A helical minibinder against Cullin-associated NEDD8-dissociated protein 1

A cysteine lies among leucine and isoleucine side chains on a helical face of Cullin-associated NEDD8-dissociated protein 1 from flowering plants (Mesangiospermae), with lysines and aspartates nearby. A 76-residue minibinder lays its first two helices across this face.

The target sequence, possibly a single domain of the protein: MSLPDHYDVKMPCHLILSKLADKCPSAVLAVLDSLVDPLQKTINFKPKQDAVKQEVDRNEDMIRSALRAIASLNRISGGDCSHKFKNLMTEISRSPALSEKYYSIRNE

The starting binder: MSKEEDRVRRALRKLADELLDAFDELADSPDPDSFKTILDIAVRIFKFAEVGDEEERERLFEADFEILEELRRRAK

Predicted starting complex, target first:
Amino acid sequence: MSLPDHYDVKMPCHLILSKLADKCPSAVLAVLDSLVDPLQKTINFKPKQDAVKQEVDRNEDMIRSALRAIASLNRISGGDCSHKFKNLMTEISRSPALSEKYYSIRNE
Amino acid sequence: MSKEEDRVRRALRKLADELLDAFDELADSPDPDSFKTILDIAVRIFKFAEVGDEEERERLFEADFEILEELRRRAK
């Protein structure tokens, strides 16, 4: 399955997670551990070398939507959050490309 | 992509769109169980979309559509 066929499902889900973080933070934090692997896979997905511009742009939109959801999850997390989530945040901070996008999104 | 994969993708997109609609309809509700139900369905969609396992998917979400329809009905 190619990435363009998944963006129509994943991006609404990222938006819903962001909205739910505002409405029921305790419930979202209870499942935070289960959200990490999917989010990590999305922000690390690279289009093929021969991908056309449209596919590259869609992948960038997908990464940004995932980073928005991650920012919402980070905002509601505290000192006792998931170790997997803390590792995801560390991974983002150590990647110049991801870090630039993430902090751009947070400053919106 | 098989016809079966395409059909499941459309069903998941419809379910995700209906989750957004349900959230908007319930946004002022004081009922936290409604938002937890929306969360549970969203997590299932999100995990399934990341894994992409075509053969398990349709049966898992039919009940979710029914649950979501009832939740939206009770909001009105």

All structures and binding effects here are computed, and only experiment could confirm them. Each candidate is made from the best design so far, called the parent, and is compared with it.

1. If the binder takes on F35N, its engagement with the target is predicted to suffer. F35, on the binder's second helix, rests against target L20 and K23. Asparagine hydrogen-bonds to K23 and touches C24 but leaves the leucine. The new polar bond probably does not repay the lost hydrophobic cover, and the parent stays.

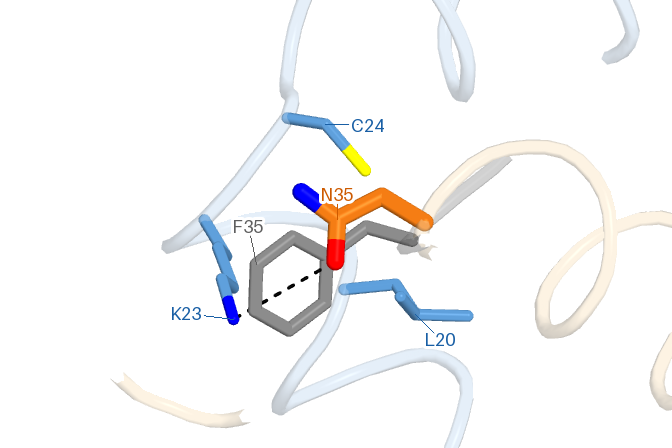
F35N beside target L20, K23 and C24, with the old side chain gray, the new one orange and target residues blue. Only one of the repeated predictions is pictured each time, with dashes for its possible hydrogen bonds; the text follows the consensus of the predictions, so the two can differ.

2. Under A49L, modelled binding is better. Alanine, late in the second helix, reaches only target K10, whereas leucine also meets H6 and V9. The longer side chain appears to fill available space and bury more nonpolar surface, although binder R9 stops packing against target H6. This candidate becomes the parent.

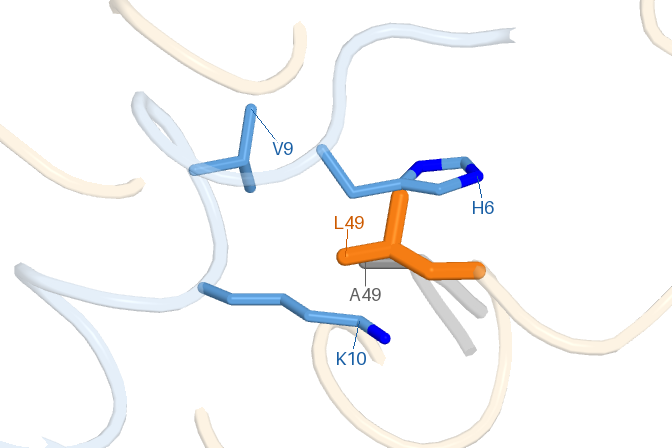
A49L with target H6, V9 and K10.

3. Assuming the binder acquires A42V, the complex is expected to be more stable. In the middle of the second helix, alanine only grazes target I16. Valine settles against both I16 and L17, and neighboring binder V43 gains target V31. Two added methyl groups seem to improve the fit in this hydrophobic stretch, and the edit is kept.

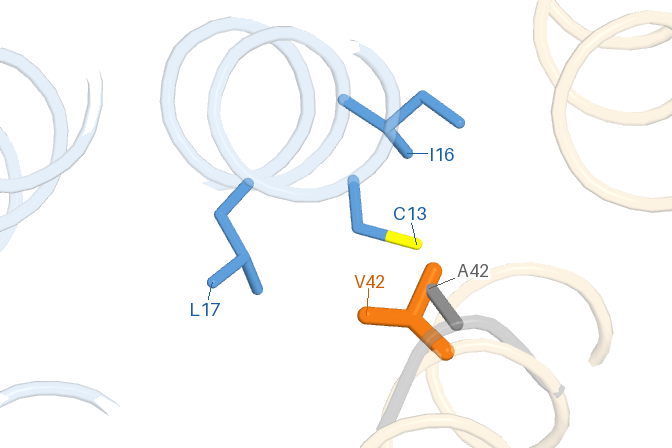
A42V with target C13, I16 and L17.

4. The variant with R9T and F23Y shows essentially no change in predicted affinity. Both edits lie on the first helix. Threonine gives up the arginine's salt bridge to target D8 and finds no lasting partner, while tyrosine keeps the phenylalanine's contacts with target K19, L20 and K23. The salt bridge may be worth little, unless the edits offset each other. Neither is adopted.

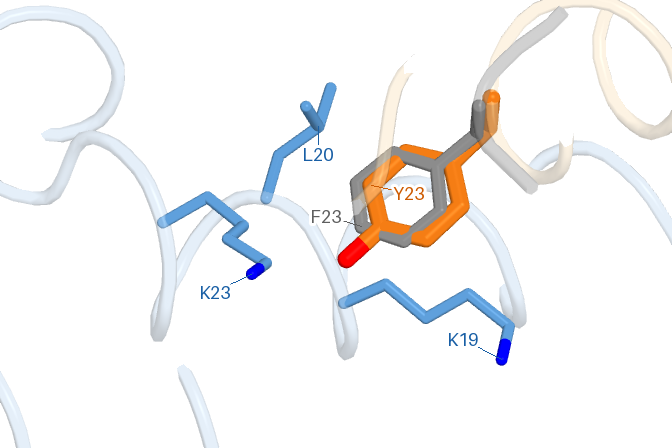
F23Y with target K19, L20 and K23.

5. A27V in the binder is expected to leave affinity about where it is. This position, at the end of the first helix, hydrogen-bonds to target K23 through its backbone, which valine does just as alanine did. The larger side chain adds no contact here, and the parent is unchanged.

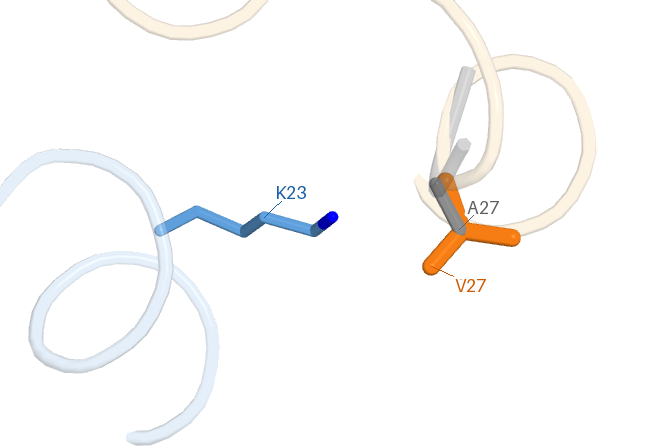
A27V with target K23.

6. If the binder takes on L12F and V42Y, its engagement will likely be severely impaired. In the parent, L12 on the first helix lies against target V9, and V42 against I16 and L17. The candidate yields no reliable bound arrangement, so its contacts cannot be read. Crowding by one or both aromatic rings is a plausible cause, and both edits are dropped.

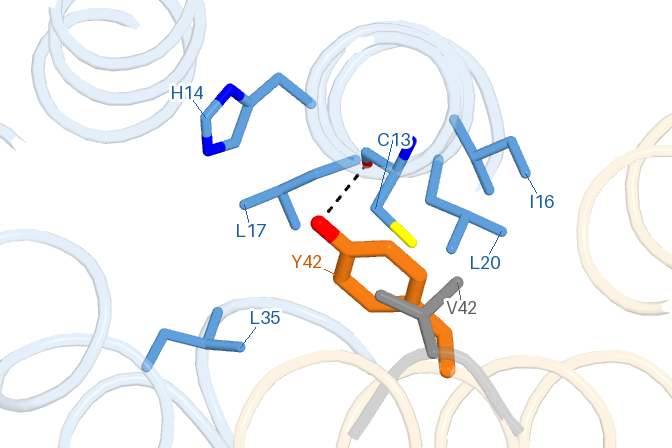
V42Y with target C13, H14, I16, L17, L20 and L35.

7. Under D64A, computed binding is essentially unaffected. The residue sits on the binder's third helix and has no persistent contact with the target as either aspartate or alanine. Binder L20 picks up target K19 and binder K36 picks up target A27, without evident benefit. The parent stays.

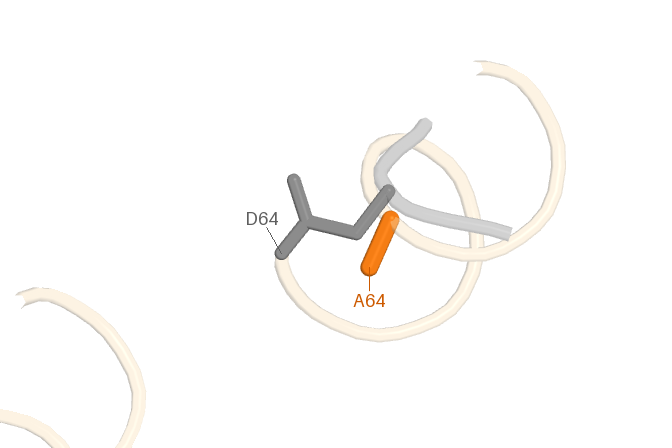
D64A, with no target residue near enough to show.

8. Assuming the binder acquires F35I and F46I, the modelled complex is less stable. On the second helix, I35 keeps target L20 and C24 but loses K23, while I46 keeps C13, L17 and P38 but loses L35. Isoleucine is hydrophobic too, yet seems unable to span the surface that the rings cover. The loss cannot be assigned to either edit alone, and both are discarded.

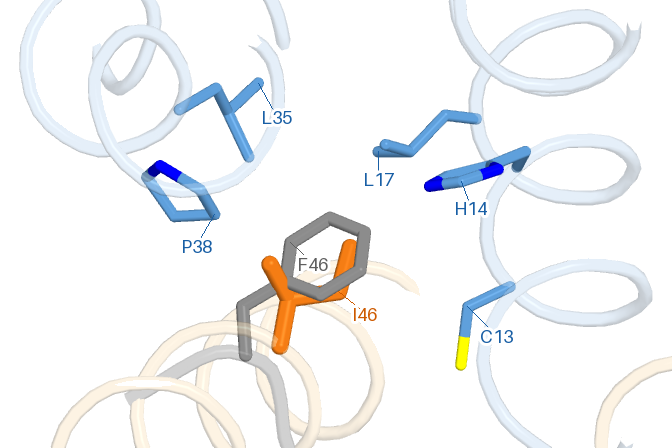
F46I with target C13, H14, L17, L35 and P38.

9. The variant with L19A, A27V and L39A shows a gain in predicted affinity. On the first helix, A19 all but releases target I16, and V27 now packs against target K23 as well as bonding to it. On the second, A39 keeps only target A27 from a patch that also included L20, V28 and V31. Meanwhile binder D24 forms a salt bridge with target K19, binder L20 reaches the same lysine, and binder K36 meets target A27. Trimming the leucines may let the helices seat differently. A27V made little difference alone, but the shares of the edits in this combination are unknown. All three pass into the new parent.

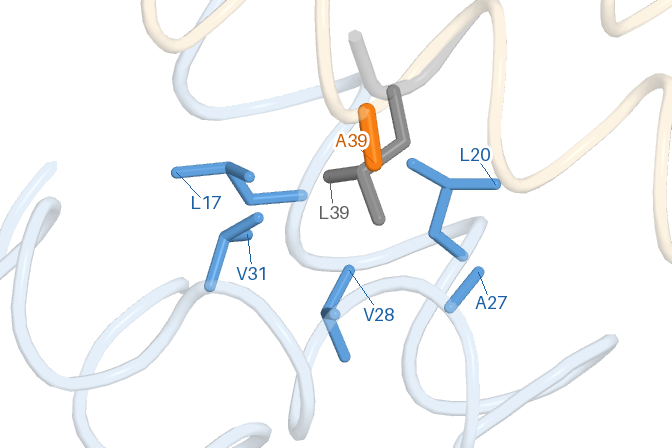
L39A with target L17, L20, A27, V28 and V31.

10. P30A in the binder is expected to leave affinity intact. The position lies in the loop between the first two helices, and neither proline nor alanine holds a contact with the target. Any added loop flexibility seems to matter little, and the edit is not kept.

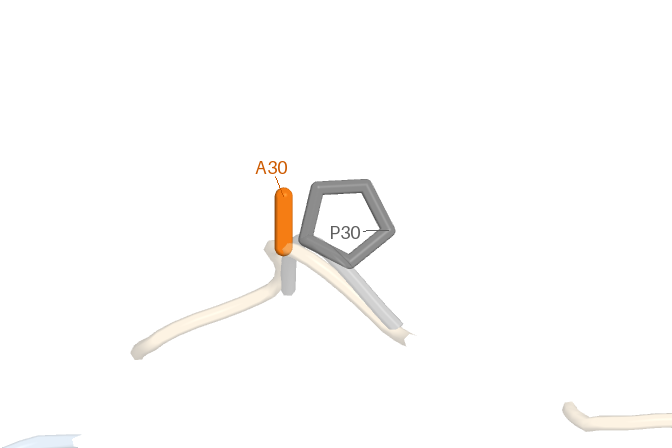
P30A, with no target residue in drawing range.

11. If the binder takes on D6A, its engagement will likely be preserved. Early in the first helix, this residue has no regular partner on the target before or after the edit. Its negative charge appears dispensable for recognition, but removing it brings no advantage, so the parent stands.

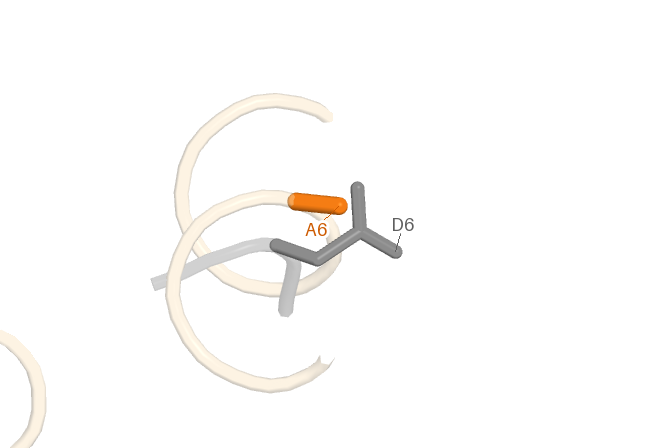
D6A, shown without target residues because none is close.

12. Under R13A, F46L and E50M together, predicted binding is about the same. On the first helix, A13 still touches target D8. On the second, L46 keeps target C13 and P38 but lets go of L17 and L35, while M50 packs against D37 and P38 where glutamate only brushed P38 and K41. Gains and losses may cancel, though the edits cannot be separated. None is carried forward from this candidate.

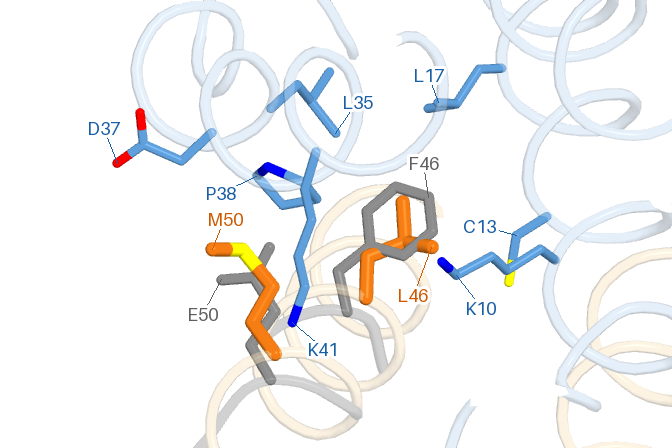
F46L and E50M with target K10, C13, L17, L35, D37, P38 and K41.

13. Assuming the binder acquires L12A, the complex is predicted to be about as stable as before. Alanine at this first-helix position still touches target V9, as leucine does. The rest of the leucine side chain therefore seems to contribute little. The parent retains L12.

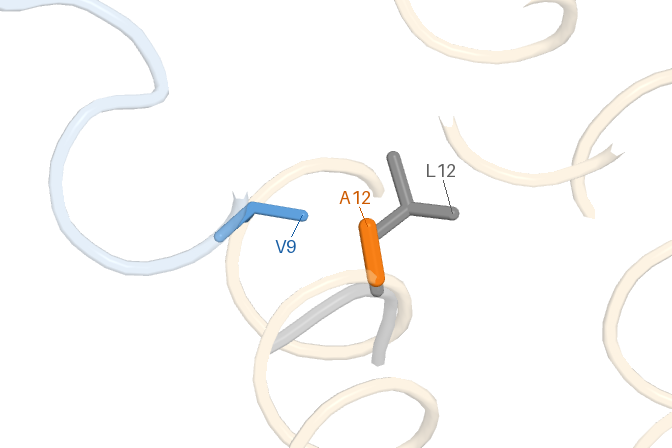
L12A with target V9.

14. The variant with A39G and V42F shows a large loss in computed affinity. G39 loses target A27 and scarcely reaches L20, while F42 keeps C13 and I16 but loses L17. Contacts shift elsewhere too: binder V27 and F35 give up interactions with target K23, and a new salt bridge from binder E50 to target K10 does not rescue the design. The ring may displace the second helix, and glycine may weaken that helix. The parent stays.

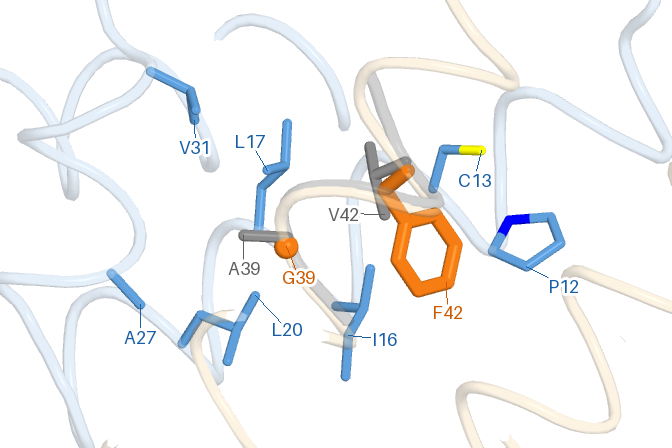
V42F and A39G with target P12, C13, I16, L17, L20, A27 and V31.

15. R9L and R13A in the binder are together expected to raise affinity. L9 trades the salt bridge with target D8 for packing against D5 and H6, and A13 keeps D8 while adding V9. Binder M1 also reaches target D5, though some interactions with target K23 are lost at the far end of the helix. Replacing two long, charged side chains may let the first helix lie closer to this part of the target. Neither edit is tested alone, and both enter the new parent.

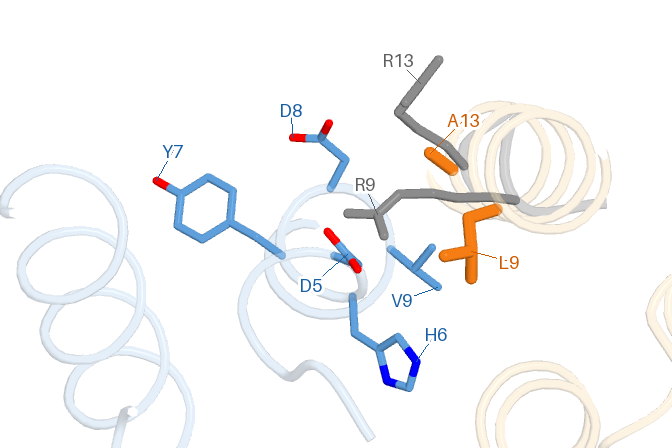
R9L and R13A with target D5, H6, Y7, D8 and V9.

16. If the binder takes on A13Y, A39M and V42F, its engagement is predicted to be greatly impaired. Y13 exchanges target V9 for P4, and binder A16 loses target P12. M39 makes new packing against target L17, L20, V31 and L35, yet F42 again loses L17. The added bulk may prop the helices away from their fit. Every candidate with a ring at binder position 42 has fared far worse, which implicates that position, although other edits always accompany it. These edits are dropped.

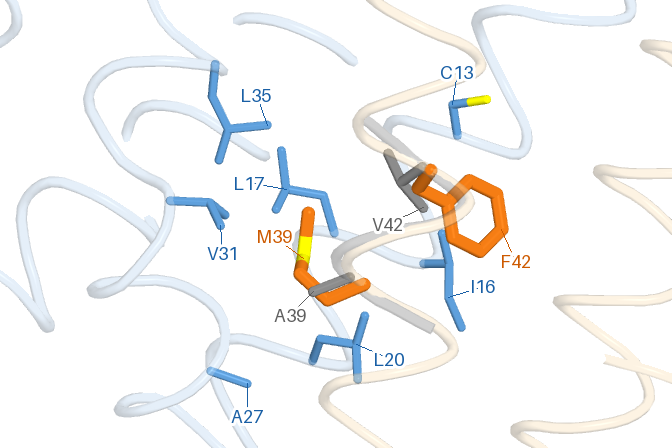
A39M and V42F with target C13, I16, L17, L20, A27, V31 and L35.

17. Under E50M, modelled binding is worse. In this parent, E50 at the end of the second helix forms a salt bridge with target K41. Methionine packs against D37, P38 and K41 but cannot pair with the charge. The same edit was part of a neutral combination in candidate 12, whose parent barely reached K41, so the cost plausibly comes from breaking the formed ion pair. E50 is retained.

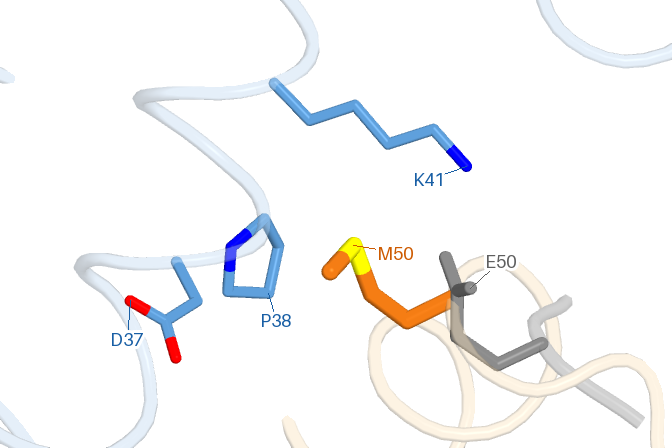
E50M with target D37, P38 and K41.

The best design is candidate 15, which carries R9L, R13A, L19A, A27V, L39A, A42V and A49L. It is predicted to bind far better than the starting binder, with a confidently modelled interface.

Its sequence: MSKEEDRVLRALAKLADEALDAFDELVDSPDPDSFKTIADIVVRIFKFLEVGDEEERERLFEADFEILEELRRRAK

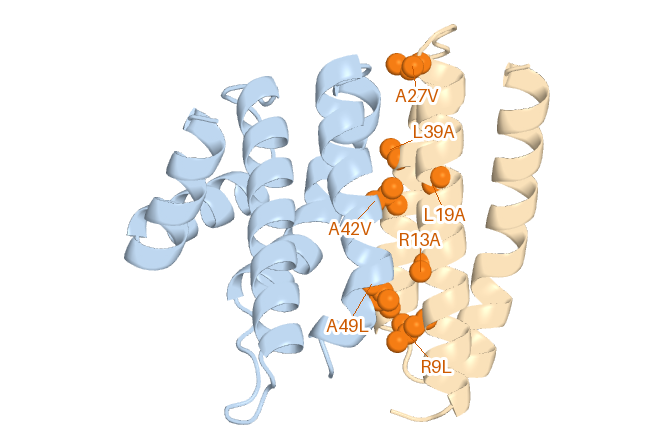
The final complex, with the target pale blue, the binder pale orange and side chains that differ from the start as orange spheres.

The predictions favor a hydrophobic second helix sized closely to the target's surface. Binder position 42 does best with valine against target C13, I16 and L17, flanked by V43, I45 and F46. Leucine suits position 49, over target H6, V9 and K10. Phenylalanine is the best-supported choice at 35, against target L20, and the safer one at 46. Alanine at 39 is favored in the company of A19 and V27.

On the first helix, the models prefer leucine at 9 and alanine at 13, taken together, to the two arginines, while binder A16, L20 and F23 cover the target's surface from P12 to K23. Acidic residues fit where they meet lysines at the rim, binder D24 with target K19 and binder E50 with target K41. Alanine makes little difference at binder positions 6, 12, 30 and 64. The predictions argue against a small polar residue at 35, against removing the charge at 50 once it is paired, and most strongly against combinations that put an aromatic ring at 42.